The starting design was a 113-residue nanobody directed at CheY, a chemotaxis protein from Pseudomonadota.

Target sequence: MSAGPHCSMLLVEDDPVDLDLILRALAPHIESDGIGIARDGEQVLAWVEHWEHGTHPPPQLILLDLKLPGIGGLEVLRRLRGSEPGRLIPVVVLTSSDEPRDIQAAYDLGANSYIVKPINYERFLEGLHQINRYWCRTNRPPS

Starting nanobody: QVQLQESGGGLVQPGGSLRLSCAASGTISRLLLLGWYRQAPGKERELVASITSSGSALYAESVEGRFTISRDNVKNTLYLQMNSLKPEDTAMYYCRDIETKSWGQGTQVTVSS

The predicted pose of the binder on its target:
């Protein structure tokens, strides 16, 4: 993870429209191989296994939608925080849910931030750029 | 408890191909995430590829493009198609049910001229 100045992310998102928007907004600012994708909770668990075995380096940031098929996003977060590689990686929840119980549960489970997806397209893009600027350019990861 | 049995290993020349199989039996609950691992003499066991129950695969860089992991959820069988084999692929290959941390007994793959 600390091999260079470029940022790496895991995007956890099932909705192909949102995933496409996120990729288009973020890809110009991240090296070509710096974005991993998981479309459900099982794929996140696969990434964790690969990080634990050194097959892929852990990302500097995880963008997590709570609305996932199969294993839901809150359980994914619990599993991430219970794993050694996922213990300290910043997790920014980016989801359509604004329910107070989801917000509280995410923070209880160790989310670093909770962002409700804006309905307005331009605000969504603005939010994605803010996430990239802070977490990839300003934040200093622990390793 | 799930029981895993690998097969399909053998001796092959460089550039050749092999297909490994891993049959799952016993008390099978979900098989959410399955993986192939390998261990060469004197080295640590390493993850080669993984596959989710929905068929999503991830590969180690050293085998990407040459190996293909797949699964048959009806037969509860995991496969590894290995093409363009190299001497450095020589290892004991193991399948694993990652959720239950269950291992198979392994099948030997040897690539030599």
């Amino acid at each position: 993870m600390s091999a260079g100045p470029h940022c790496s992310m895991l995007l956890v998102e099932d909705d192909p429209v949102d995933l496409d928007l996120i990729l288009r907004a973020l890809a110009p600012h991240i090296e070509s191989d710096g974005i991993g994708i998981a479309r459900d909770g099982e794929q996140v668990l696969a990434w964790v296994e690969h990080w634990e075995h050194g097959t892929h380096p852990p990302p500097q940031l995880i963008l997590l939608d709570l609305k996932l098929p199969g294993i839901g996003g809150l359980e994914v977060l619990r599993r991430l925080r219970g794993s050694e590689p996922g213990r300290l990686i910043p997790v920014v929840v980016l989801t359509s849910s604004d329910e107070p119980r989801d917000i509280q549960a995410a923070y209880d489970l160790g989310a670093n931030s909770y962002i409700v997806k804006p309905i307005n397209y331009e605000r969504f893009l603005e939010g994605l750029h803010q996430i990239n600027r802070y977490w990839c350019r300003t934040n200093r990861p622990p390793s | 408890q799930v029981q895993l049995q690998e097969s399909g290993g053998g001796l092959v020349q460089p550039g050749g191909s092999l297909r490994l199989s891993c049959a799952a039996s016993g008390t099978i609950s979900r098989l959410l995430l399955l993986g192939w691992y390998r261990q060469a003499p004197g080295k640590e066991r390493e993850l080669v590829a993984s596959i989710t129950s929905s068929g999503s695969a991830l590969y180690a860089e050293s085998v990407e493009g040459r190996f293909t992991i797949s699964r048959d959820n009806v037969k509860n069988t995991l496969y590894l198609q290995m093409n363009s084999l190299k001497p450095e692929d020589t290892a004991m290959y193991y399948c694993r049910d990652i959720e239950t941390k269950s291992w198979g007994q392994g099948t030997q793959v040897t690539v030599s001229s």

Residues are numbered sequentially along each chain, rather than by an antibody numbering scheme. All structures and outcomes described here came from computational prediction, and none was confirmed by experiment.

The nanobody sat mainly against a helical stretch of the target running from E42 to H53. From CDR1, L32 rested on target E42 and L33 on target L45 and A46, while R30 lay near target R79. In CDR2, S50, S53, S56 and the backbone of Y59 formed hydrogen bonds to target H50, E42, Q43 and H56, respectively. Nanobody T52 touched target E42 and Q43, and nanobody L58 lay across target A46, W47 and H50.

The framework also took part, with Y37 and L47 covering the region around target E49 and H53. CDR3 supplied salt bridges from R96 to target E49 and from E99 to target R79, and its I98 leaned against target E49.

## Step 1: L33F and L34M

The CDR1 mutations L33F and L34M together sharply decreased predicted affinity. Nanobody L33 had made a hydrophobic contact with target L45 and A46, whereas L34 had no consistent contact with the target. The variant could not be placed on the target with confidence, so its new contacts were unknown. This step alone could not separate the two mutations, and the starting design was kept.

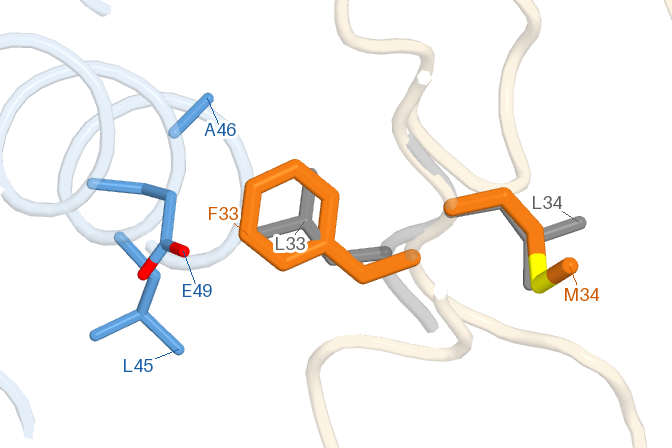
L33F and L34M beside target L45, A46 and E49, with old side chains in gray, new ones in orange and target residues in blue. These views use one predicted model apiece and draw its polar contacts as dashes; the description keeps to bonds found in a majority of the models.

## Step 2: L33F

On its own, L33F was also predicted to bind far worse than the starting design. Again no reliable binding orientation emerged, so the phenylalanine was enough to cause a large loss without L34M. Both leucine and phenylalanine are hydrophobic, which suggests a problem of shape. A larger, rigid ring may not fit where leucine had nestled against target L45 and A46.

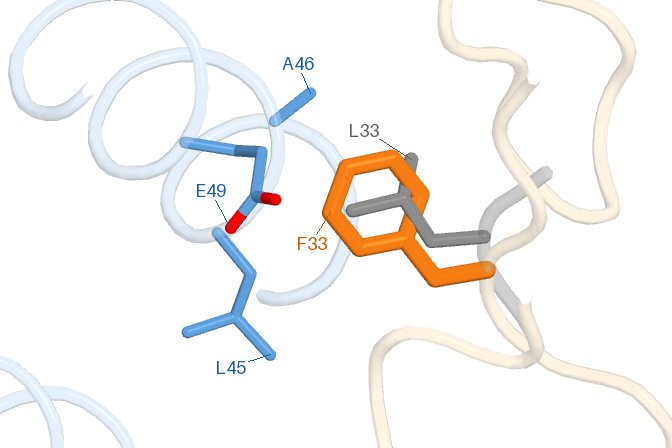
L33F shown with target L45, A46 and E49.

## Step 3: L58T

The calculation strongly disfavored L58T in CDR2. The leucine had spanned target A46, W47 and H50, a surface of one methyl group and two aromatic rings, and with threonine the complex became uncertain. Threonine is shorter, more polar and branched close to the backbone, so it probably could not cover that surface as leucine had.

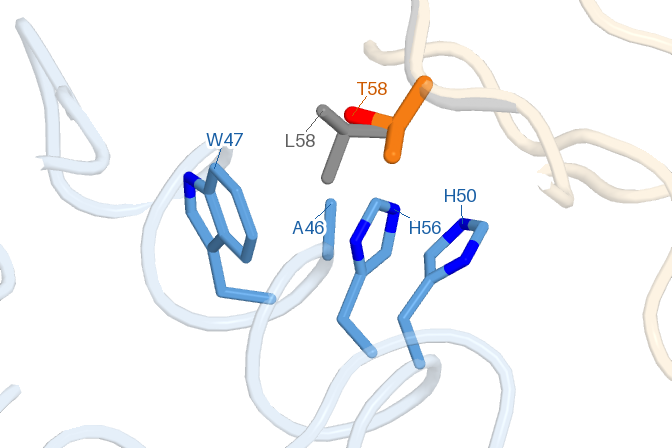
L58T, laid onto the earlier design's pose, with target A46, W47, H50 and H56.

## Step 4: L58N

With L58N, predicted affinity again fell far below that of the starting design, and the nanobody had no dependable placement. Asparagine resembles leucine in outline but ends in a polar amide. Similar size therefore seemed insufficient, and the likely loss was leucine's nonpolar contact with target A46, W47 and H50.

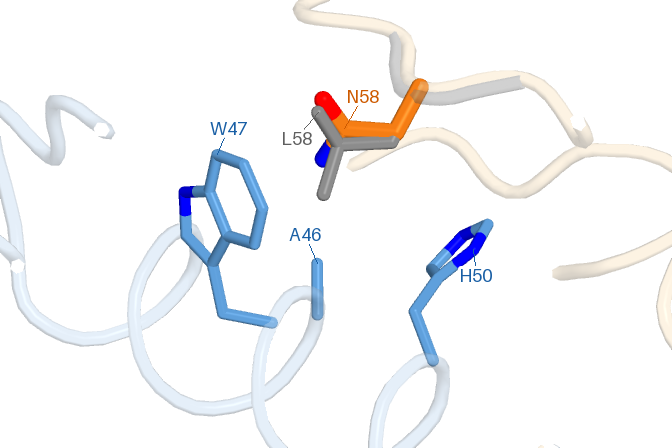
L58N, laid onto the earlier design's pose, with target A46, W47 and H50.

## Step 5: R30S

The CDR1 mutation R30S increased predicted affinity. The arginine had placed a positive charge close to another on target R79, whereas the small, neutral serine made no lasting contact with the target. The gain plausibly came from relieving repulsion, since no new bond appeared at this position. This variant became the best design so far, and S30 was carried forward.

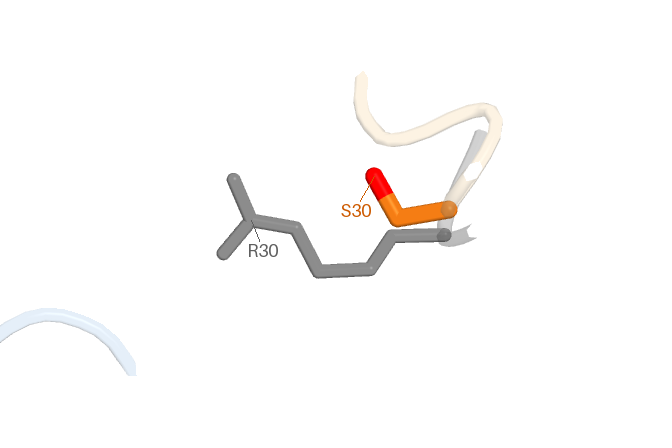
R30S, with no target residue near enough to be drawn.

## Step 6: Y59H and I98L

Combining Y59H in CDR2 with I98L in CDR3 gave a variant predicted to bind much worse than the best design so far. The contacts offered no explanation. Nanobody H59 retained the backbone hydrogen bond that Y59 had made to target H56, and L98 lay against target E49 just as I98 had. Neither mutation was tested alone, so the loss could not be assigned to either, and both were dropped.

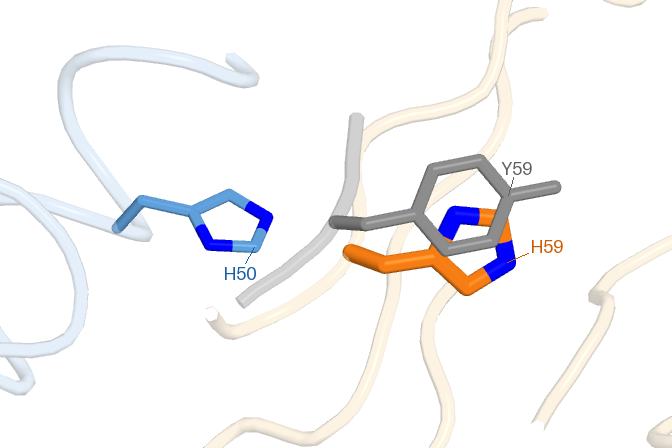
Y59H shown with target H50.

## Step 7: L32F and L58Y

The pair L32F and L58Y was heavily disfavored by the calculation. In the best design so far, nanobody L32 touched target E42, while L58 lay on target W47 and H50 and also hydrogen-bonded to that histidine through its backbone. With aromatic rings at both positions, no convincing complex was predicted. Crowding was a possible cause, but it could have arisen at either site or at both.

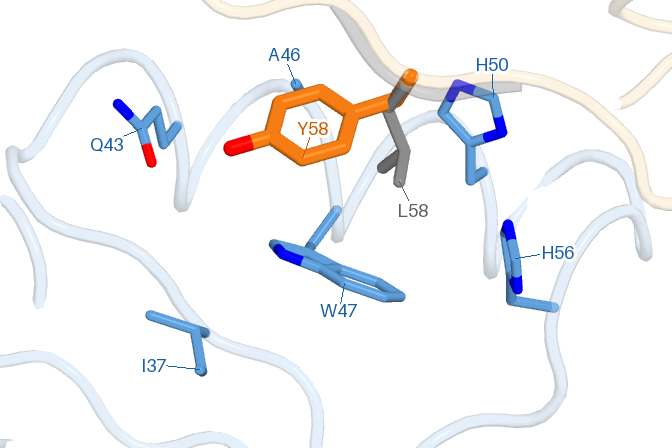
L58Y, laid onto the earlier design's pose, with target I37, Q43, A46, W47, H50 and H56.

## Step 8: S50N and R96K

Predicted affinity rose when S50N in CDR2 was combined with R96K in CDR3. Nanobody S50 had offered only a hydrogen bond to target H50. Asparagine kept that bond, added one to the backbone of target A46 and also pressed against that alanine. Lysine at position 96 preserved the positive charge and the salt bridge to target E49.

The asparagine's added contacts may have helped, but the lysine could also have been responsible. Both mutations were carried forward in the new best design so far.

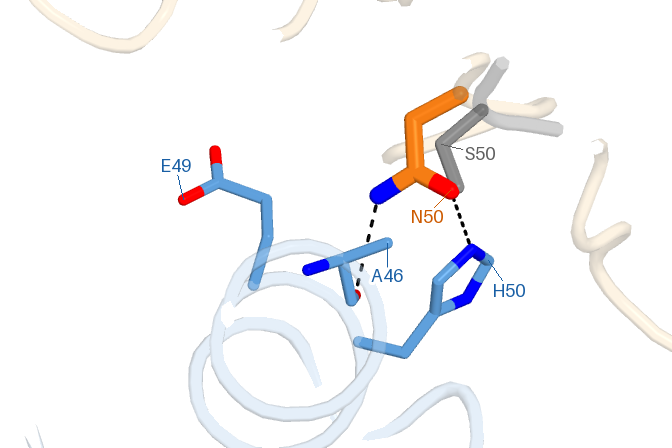
S50N shown with target A46, E49 and H50.

## Step 9: T52I and S53R

A variant carrying T52I and S53R, both in CDR2, was predicted to bind far worse. Nanobody T52 had touched target E42 and Q43, but isoleucine reached only E42. Nanobody S53 had hydrogen-bonded to target E42 through both its backbone and its side chain, whereas arginine merely grazed that residue.

Although arginine and glutamate carry opposite charges, no salt bridge formed. The small hydroxyl-bearing residues seemed better suited to this close approach, though the share of each mutation in the loss remained unknown.

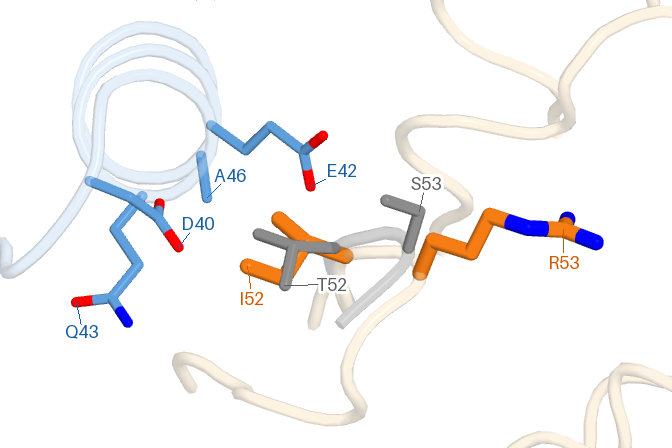
T52I and S53R shown with target D40, E42, Q43 and A46.

## Step 10: N50T

N50T was favored by the calculation over the best design so far. Threonine gave up the asparagine's contacts with target A46, but it kept the hydrogen bond to target H50 and now also packed against that histidine. Its hydroxyl and methyl groups can provide polar and nonpolar contact from one compact side chain, which apparently mattered more than the bond to the target's backbone. The variant with S30, T50 and K96 became the best design so far.

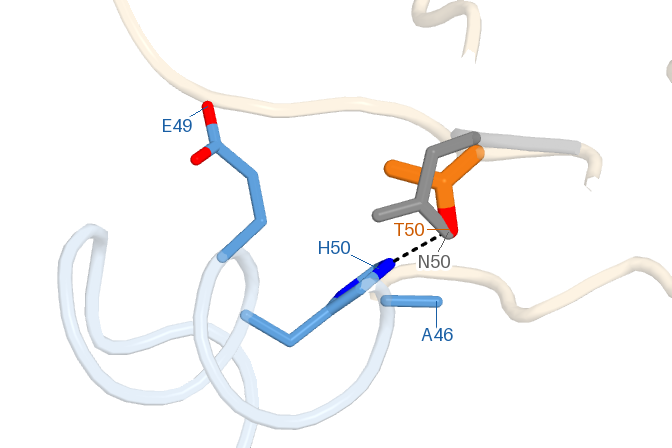
N50T shown with target A46, E49 and H50.

## Step 11: L58W and E99K

Introducing L58W and E99K together caused a large decrease in predicted affinity. Nanobody L58 had by now been resting on target W47, H50 and H56, and E99 had formed the salt bridge to target R79. The variant's position on the target was too uncertain for its contacts to be read. Tryptophan may have been too bulky, and lysine would have put a positive charge opposite the target arginine, so either could have done the damage.

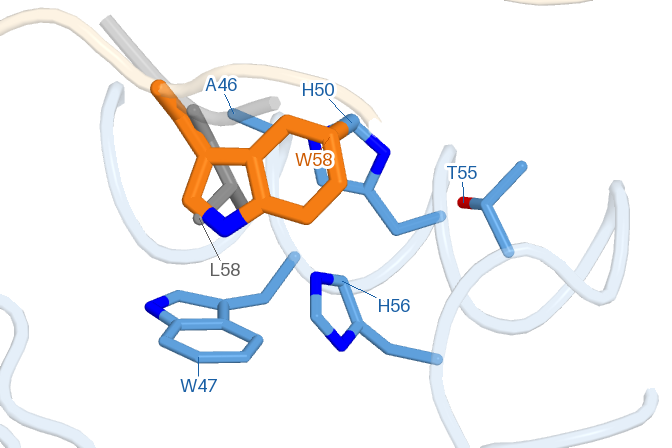
L58W shown with target A46, W47, H50, T55 and H56.

## Step 12: E99W

The single CDR3 mutation E99W decreased predicted affinity. Tryptophan did find a place against target L45, I71 and R79, but the glutamate's salt bridge to R79 was gone. The broader nonpolar contact apparently did not make up for the lost charge pair, and E99 was retained.

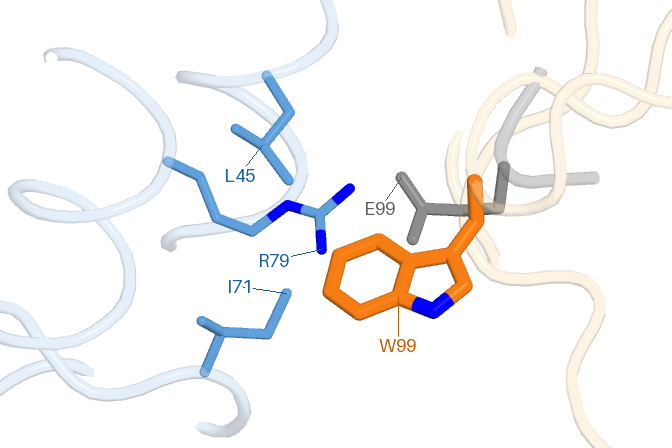
E99W shown with target L45, I71 and R79.

## Step 13: L58F and E99R

With L58F and E99R, the nanobody was predicted to bind much worse than the best design so far. No trustworthy arrangement replaced the contacts of L58 with target W47, H50 and H56, or the salt bridge from E99 to target R79. As in step 11, an aromatic ring at position 58 came with a charge reversal at position 99. Poor fit and repulsion were both reasonable explanations and could not be told apart.

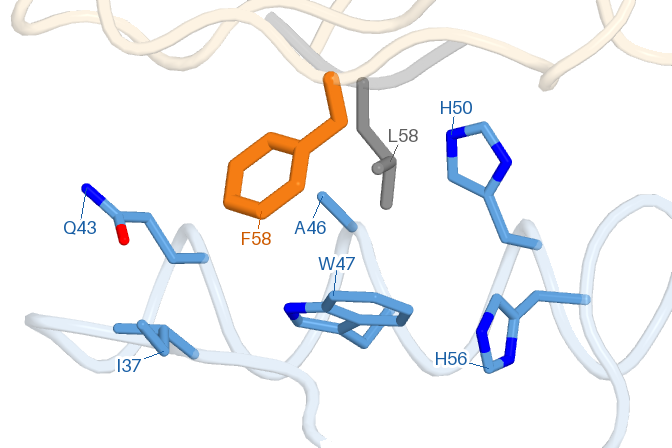
L58F shown with target I37, Q43, A46, W47, H50 and H56.

## Step 14: L58R and Y59N

The calculation disfavored the neighboring CDR2 mutations L58R and Y59N. Arginine still lay on target W47 and H50, perhaps using the nonpolar stem of its side chain, and kept the backbone hydrogen bond to that histidine. However, it lacked leucine's contact with target H56. Nanobody N59 lost the backbone hydrogen bond to target H56 and only brushed target H50. Letting go of H56 may explain the decrease, although the two mutations were not separated.

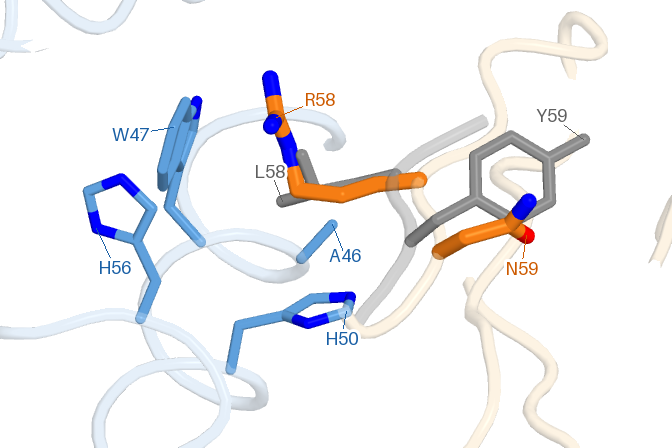
L58R and Y59N shown with target A46, W47, H50 and H56.

## Step 15: T50S

T50S, which restored the original serine, lowered predicted affinity. Serine maintained the hydrogen bond to target H50 but lost threonine's packing against it. The two side chains differ only by a methyl group, so the comparison supported the idea that this small nonpolar contact was useful. Threonine was kept.

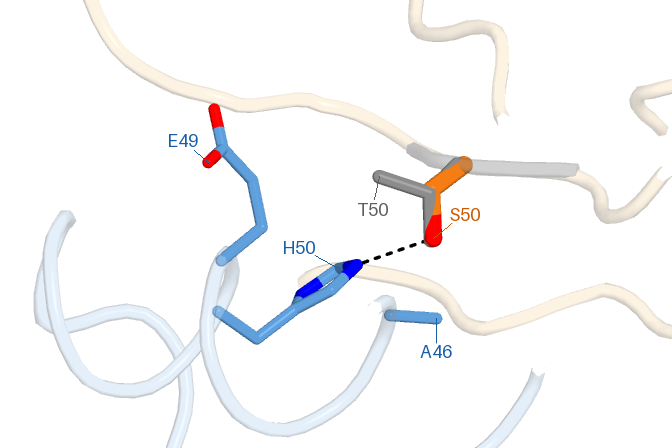
T50S shown with target A46, E49 and H50.

## The final design

The best design overall came from step 10 and differed from the start by R30S, S50T and R96K. It was predicted to bind far better than the starting nanobody, and its interface was modelled with confidence.

Final nanobody: QVQLQESGGGLVQPGGSLRLSCAASGTISSLLLLGWYRQAPGKERELVATITSSGSALYAESVEGRFTISRDNVKNTLYLQMNSLKPEDTAMYYCKDIETKSWGQGTQVTVSS

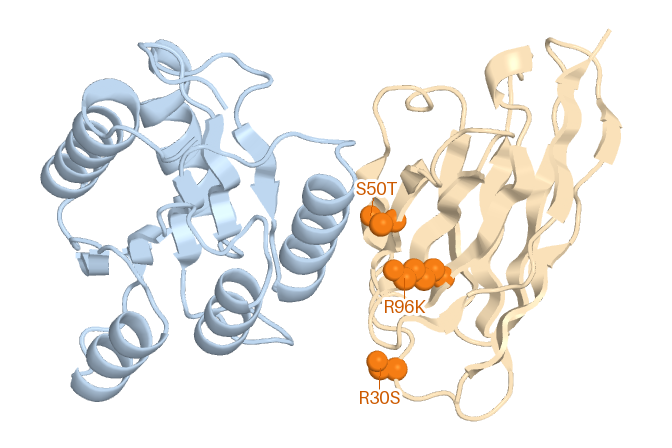
The whole final complex, with the target in pale blue, the nanobody in pale orange and the side chains that differ from the start as orange spheres.

## What the target wants from a binder

Along the target helix, the predictions favored leucine at nanobody position 33, against target L45 and A46, and at position 58, against target W47, H50 and H56. At position 50 they preferred threonine, which both hydrogen-bonded to target H50 and packed on it. Small hydroxyl-bearing residues at positions 52 and 53 appeared to suit target E42 and Q43. Nanobody Y37 and L47 contacted target E49 and H53 in both the starting and final designs, but were never varied.

Around target R79, the calculation favored glutamate at position 99 and neutral serine over arginine at position 30. Position 96 paired with target E49 as either arginine or lysine, with no isolated test of which was preferable.

The clearest things to avoid, by these predictions, were phenylalanine at position 33, short polar residues at position 58, a positive charge near target R79, and trading the salt bridge at position 99 for hydrophobic bulk. Aromatic residues at position 58 and replacements of Y59 were also disfavored, but only ever in combination with another mutation.